The target was a response regulator receiver domain-containing protein from Solirubrobacter.

Target sequence: MPELPSALVVDDDPVSLMLLSAWATGAGLKPATATDGLQAHRILLSGLKPAVIVTDIEMPKLDGHALIKRVRENVALSTIPVIVVSSQPPEDEHEADHWFGKGDSARVTSVLRAVAAAAG

Starting nanobody, numbered sequentially along the chain: QVQLVESGGGLAKPGGSLRLSCVATGTISNINGAGWYRQAPGKDRELVAEILLLSVLFYADSVKGRFTISRDDAKNAVYLQMSDLKSEDTAVYYCNIASKSRRYGTIRIRLYWGQGTRVTVSS

The predicted pose of the binder on its target:
């Protein structure tokens, strides 16, 4: 019986996707992976209720900004914590709960562990 | 219009203590996260301490065990208790606060920065 809460991990770069997935697993989350915002959105609509979404911004088809907007506009999904991990700095206003750089692994992992603990 | 007012900086001796305060003025909905950054002369601004999602606390290695970040939601305030100060802690300290609001069913995070407070540690 799976007991681990899920993390939806979204990044079009395969190395980044692998690293984020490993961080989620190490934090006690079960990663579900997507390579762009459209695939991520389809996974959410299929009924996955992740404890957290970890997403890049620059992605093909549907970028991270657009993905977050769709998550926030859907009542069933709107409260899921969203963490951006991107090489782009944040603007003064955004829709993610936190915005981290690609080099911020310790900060990202700290949040993921707390999310896993709160969900378990 | 939200402004962050930092206070508590000043001159300290090595081994001394200071408490920095950062208070948000104006209308702010909820503090979603907060942090303290510092910039020494000739160096880049660096993260010192922060409060993240689910009240996770994070500290730079250089300040672990000496500095403590905290918040008081009723006062819209964030604090940095600095102990065992070293000359290397000399810098301008900036607070940052992320506020969370909901508008038209959309969650928005707005980042605010203070203007800085100077800390000088010298004998």

All structures and binding changes described here were computed predictions, not measurements.

Trial 1 introduced Leu53→Asn in CDR2 and Thr106→Ile in CDR3, and predicted binding deteriorated relative to the starting template. Leu53 had nestled against the target's Pro81, His98 and Val111, with a backbone hydrogen bond to His98. Asn53 held none of these, and its neighbors Leu52 and Leu54 also lost hydrophobic contacts. Position 106 had been marginal, so a polar amide in a largely nonpolar patch was the likelier cause.

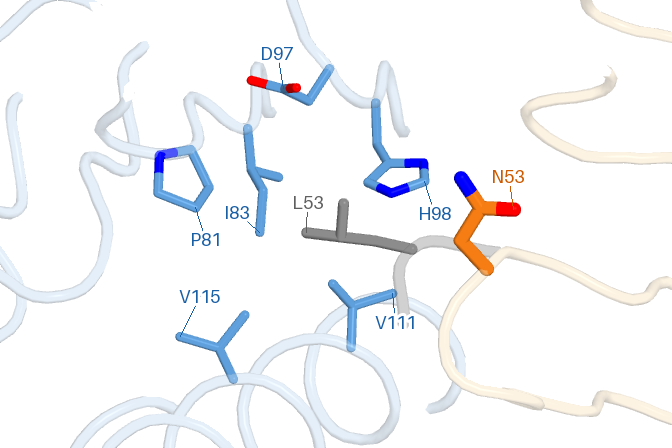
Leu53→Asn near the target's Pro81, His98 and Val111, with the old side chain gray, the new one orange and target residues blue. Each close-up shows one of several predicted models, with close polar atoms joined by dashes; only those that persist from model to model count as bonds in the text.

Trial 2 evaluated Val56→Gln in CDR2 and Arg110→Lys in CDR3. This binder was predicted to bind more weakly than the template. Val56 had rested against the target's Ser110, while glutamine hydrogen-bonded to it and reached Ala114 too. Lys110, however, only grazed the target's Glu93, where arginine had lain. That loss, or the cost of partly burying an amide, may have outweighed the new bond.

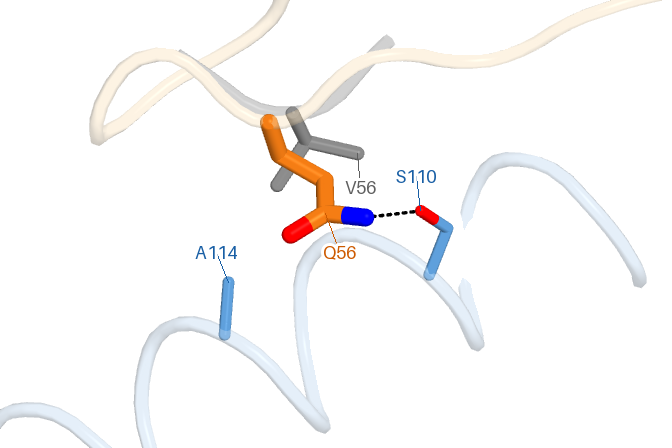
Val56→Gln beside the target's Ser110 and Ala114.

The trial 3 variant, Val56→Ala with Lys100→Arg in CDR3, was expected to gain affinity. Alanine kept the contact with the target's Ser110 and added Val111, while the binder's Leu57 gained a backbone hydrogen bond to Ser110. Arg100 gave up lysine's salt bridge to the target's Asp97. A smaller residue at 56 plausibly let CDR2 settle closer to the helix, although neither mutation was tested alone. Both entered the template.

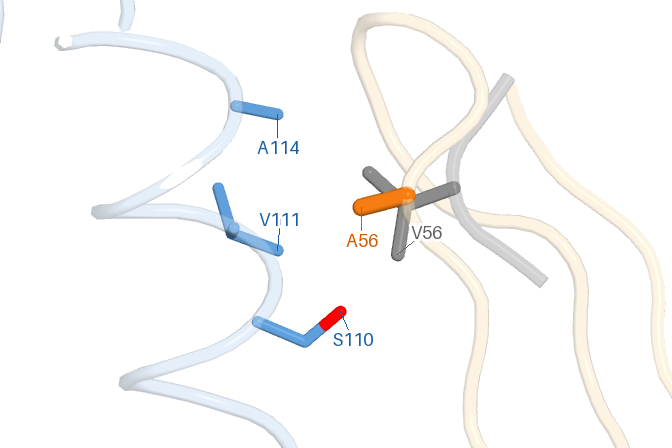
Val56→Ala beside the target's Ser110, Val111 and Ala114.

When Leu57→Ile in CDR2 and Arg103→Gly in CDR3 were modeled in trial 4, the complex was greatly destabilized. Ile57 retained the backbone hydrogen bond to the target's Ser110, and Gly103 lost only a faint contact with the target's Glu93. The contacts did not explain so large a drop, though β-branching and glycine can both alter loop shape.

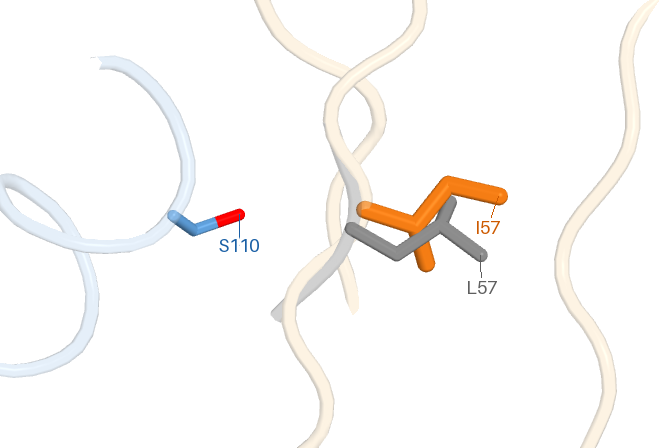
Leu57→Ile near the target's Ser110.

In trial 5, Leu52→Arg with Leu57→Ile, both in CDR2, appeared to impair predicted binding severely. Arg52 still met the target's His98, Phe100 and Val111, and added a hydrogen bond to His98. But it brought a positive charge into this hydrophobic patch, close to the target's Arg107, probably causing repulsion. Ile57 kept its backbone bond, while the binder's Ala56 lost touch with the target's Ser110.

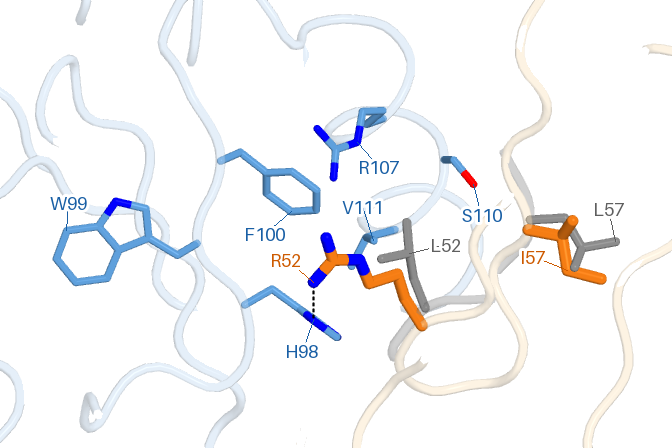
Leu52→Arg and Leu57→Ile near the target's His98, Phe100, Arg107, Ser110 and Val111.

Trial 6 combined Asn32→Ser in CDR1 with Leu52→Gly, and predicted binding deteriorated sharply. The shorter serine lost asparagine's hydrogen bond to the backbone of the target's Asp97. Glycine left the target's Phe100 and Val111 without their partner at 52 and scarcely reached His98, from which the binder's Leu53 also came away. Removing a polar anchor and hydrophobic bulk together probably loosened the hold on this strand.

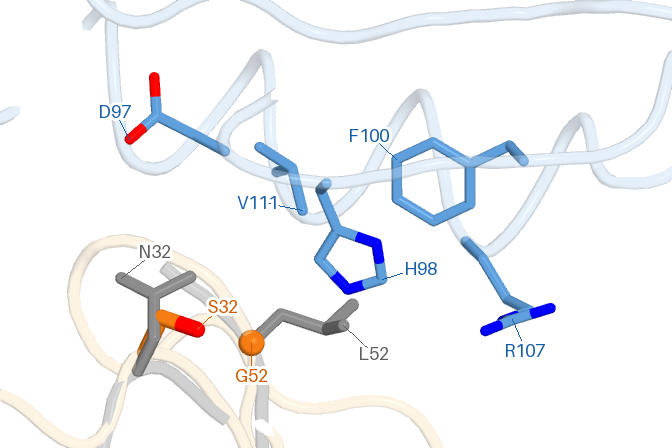
Leu52→Gly and Asn32→Ser near the target's Asp97, His98, Phe100 and Val111.

Trial 7 evaluated Leu52→Phe and Leu53→Ile. This binder was predicted to bind more strongly than the template. Phe52 kept leucine's contacts with the target's His98, Phe100 and Val111 and extended to Arg107. Ile53 preserved the contacts of Leu53, including the backbone bond. An aromatic ring suits a surface lined by other rings and an arginine, so better filling at 52 was a reasonable, if unproven, explanation. Both mutations were carried forward.

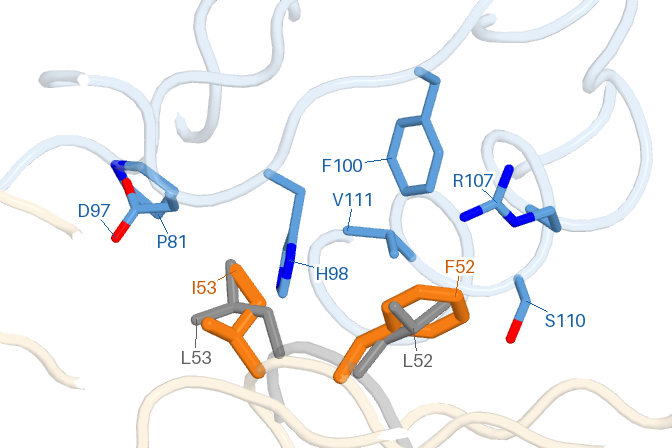
Leu52→Phe and Leu53→Ile among the target's Pro81, His98, Phe100, Arg107 and Val111.

The trial 8 variant, Ile107→Pro with Leu111→Gly in CDR3, was expected to keep roughly the template's affinity. Proline gave up isoleucine's contact with the target's Arg72, and Gly111 lost the backbone hydrogen bond to the target's Asp92. Meanwhile, the binder's Arg108 and Arg110 gained contacts with the target's His94 and Glu93, respectively, perhaps compensating. The template was unchanged.

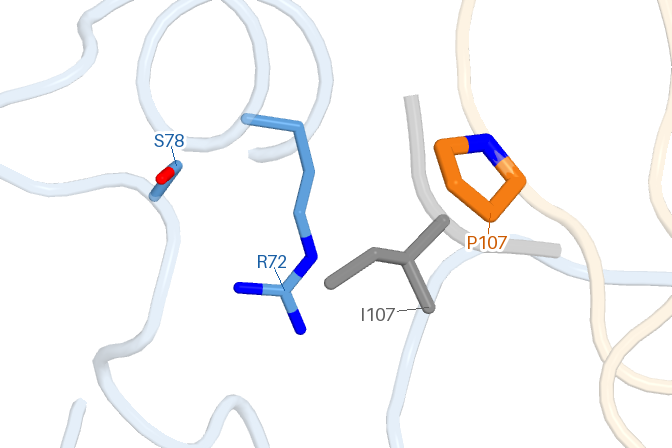
Ile107→Pro near the target's Arg72 and Ser78.

When Leu57→Ile and Ile107→Gln were modeled in trial 9, the complex was destabilized. Glutamine only brushed the target's Arg72, but proline had lost that contact without an overall penalty. Ile57 kept its backbone bond, and Ala56 again parted from the target's Ser110. Suspicion therefore fell on Ile57, which had fared poorly with each of its partner mutations, though it was never isolated.

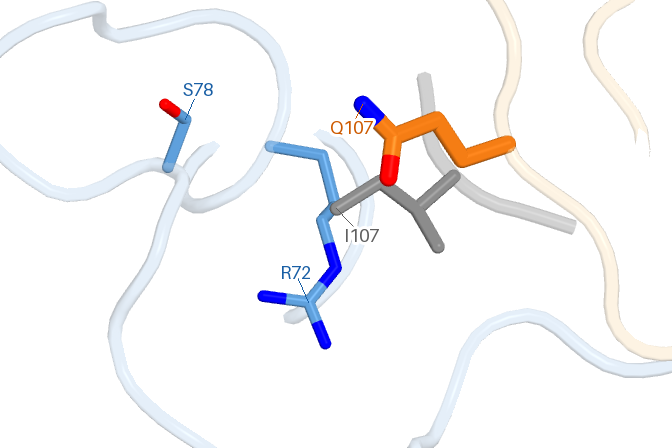
Ile107→Gln near the target's Arg72 and Ser78.

In trial 10, Phe58→Leu in CDR2 with Ile109→Val in CDR3 appeared to have little effect on predicted binding. Leu58 still lay against the target's Ala106 and Arg107, although the framework's Leu47 lost contact with that arginine and the binder's Glu50 pressed against it instead. Val109 kept both the packing and the backbone hydrogen bond with the target's His94. These smaller hydrophobic residues seemed to do much the same jobs, and neither was adopted.

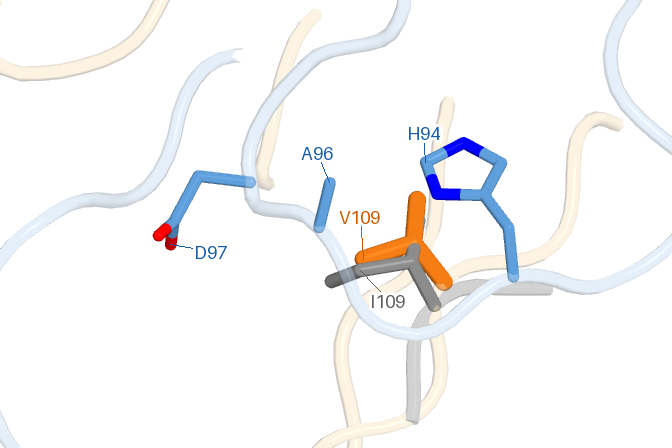
Ile109→Val near the target's His94, Ala96 and Asp97.

Trial 11 paired Gly33→Val in CDR1 with Phe52→Tyr, and predicted binding deteriorated steeply. Valine pressed against the target's His98, which glycine had hardly reached. Tyrosine kept the ring's contacts and added a hydrogen bond to the target's Arg107, while Ala56 lost contact with the target's Ser110. Crowding near His98 or a poorly accommodated hydroxyl could have been responsible, but the contacts did not settle it.

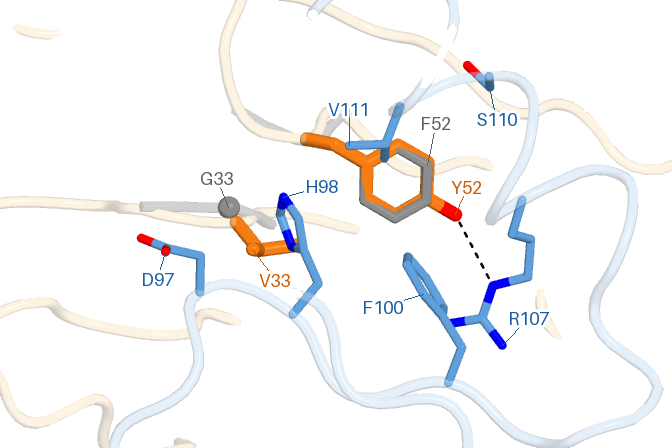
Phe52→Tyr and Gly33→Val near the target's His98, Phe100, Arg107 and Val111.

Trial 12 evaluated Gly33→Ser and Leu111→Gly. This binder was predicted to bind more strongly than the template. Serine, like glycine, only skimmed the target's His98, and Gly111 again gave up the backbone bond to the target's Asp92. No new contact accounted for the gain. Because Gly111 had earlier been part of a neutral pair, either Ser33 helped or Pro107 had masked a benefit. Both mutations joined the template.

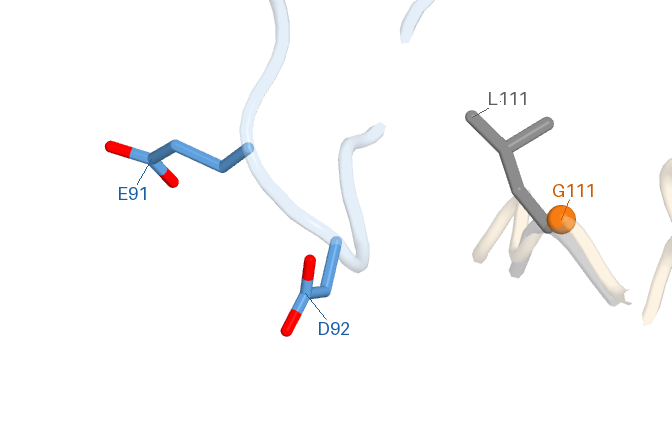
Leu111→Gly near the target's Glu91 and Asp92.

The trial 13 variant, Phe58→Leu with Gly111→Arg, was expected to lose affinity. Arg111 formed no salt bridge with the target's Asp92, remaining as peripheral as glycine. Leu58 kept its contacts with the target's Ala106 and Arg107, but Leu47 again lost that arginine, and Ile53 lost the target's Pro81. Since Leu58 had been tolerated alongside Val109, the long, charged residue at 111 was the likelier burden.

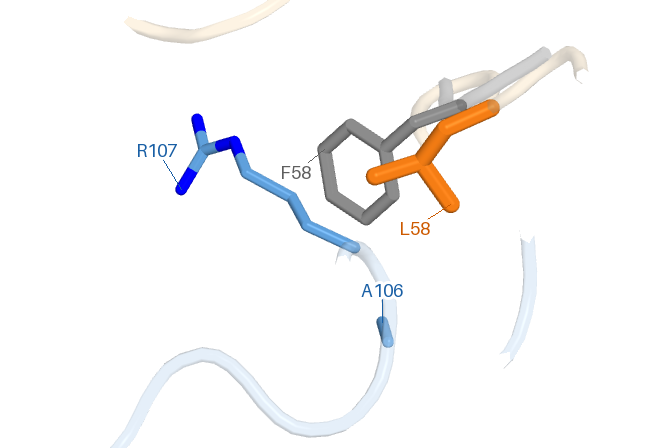
Phe58→Leu beside the target's Ala106 and Arg107.

When Leu54→Ile and Phe58→Trp, both in CDR2, were modeled in trial 14, the complex was destabilized. Leu54 had spanned the target's Ala114, Val115 and Ala118, whereas isoleucine missed Ala114. Tryptophan reached no target residue beyond those phenylalanine had met, and Ala56 lost the target's Val111. Either the altered branching or the larger ring may have spoiled the fit along the helix.

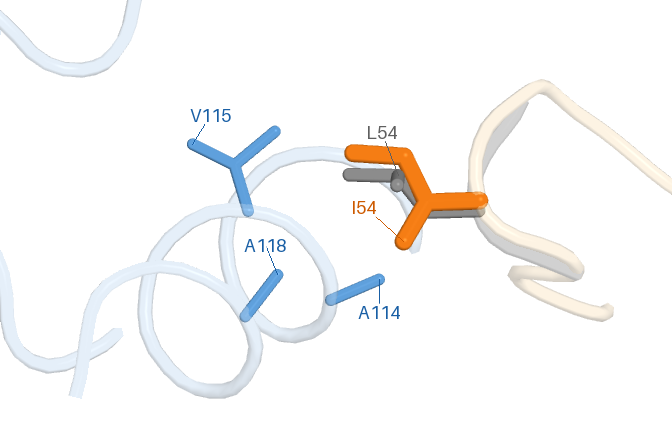
Leu54→Ile beside the target's Ala114, Val115 and Ala118.

In trial 15, Ile28→Leu in CDR1 with Ala56→Val appeared to impair predicted binding. Position 28 made no lasting target contact with either residue. Valine met the target's Ser110 and Ala114 instead of Val111, while Leu57 lost its backbone bond to Ser110 and Leu54 lost the target's Ala118. This reversal supported the inference from trial 3 that a small residue at 56 let the loop sit closer.

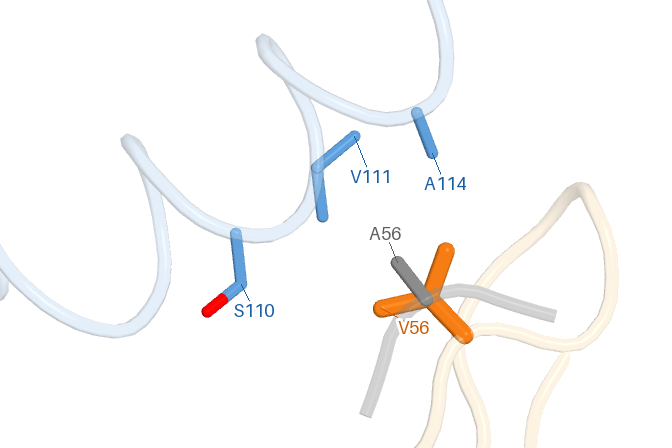
Ala56→Val beside the target's Ser110, Val111 and Ala114.

The best design overall came from trial 12 and carried Gly33→Ser, Leu52→Phe, Leu53→Ile, Val56→Ala, Lys100→Arg and Leu111→Gly. It was predicted to bind far better than the starting nanobody, with a confidently modeled interface.

Final sequence: QVQLVESGGGLAKPGGSLRLSCVATGTISNINSAGWYRQAPGKDRELVAEIFILSALFYADSVKGRFTISRDDAKNAVYLQMSDLKSEDTAVYYCNIASRSRRYGTIRIRGYWGQGTRVTVSS

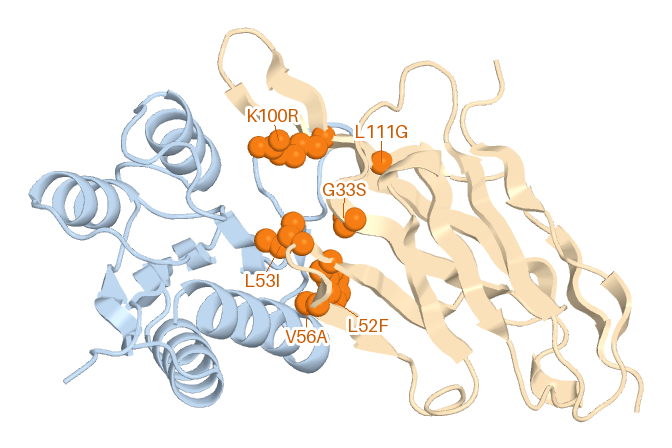
The final complex, with the target pale blue, the binder pale orange and side chains that differ from the start shown as orange spheres.

The predictions favored a close, hydrophobic CDR2 against the target's His98–Phe100 strand and the helix running from Ala106 to Ala118. The preferred binder had phenylalanine at 52, nonpolar isoleucine at 53, leucine at 54 and a small alanine at 56, with Leu57 bonding through its backbone to the target's Ser110. Phenylalanine or leucine served at 58, and Glu50 supplied a counter-charge to the target's Arg107.

Polar contacts completed the modeled interface. The binder's Asn32 bonded to the backbone of the target's Asp97, and its Ile109 to that of His94. The binder's Arg103 and Arg108 formed salt bridges with the target's acidic Glu93–Glu95 loop. The best design also had small residues at 33 and 111.

Bearing in mind that every mutation was tested in a pair, the predictions argued against arginine, glycine or tyrosine at 52, asparagine at 53, added bulk at 56, and β-branched residues at 33, 54 or 57. Extra side-chain hydrogen bonds at 52 and 56 appeared only in variants predicted to bind more weakly, suggesting that this surface rewarded a snug nonpolar fit more than added polar contacts.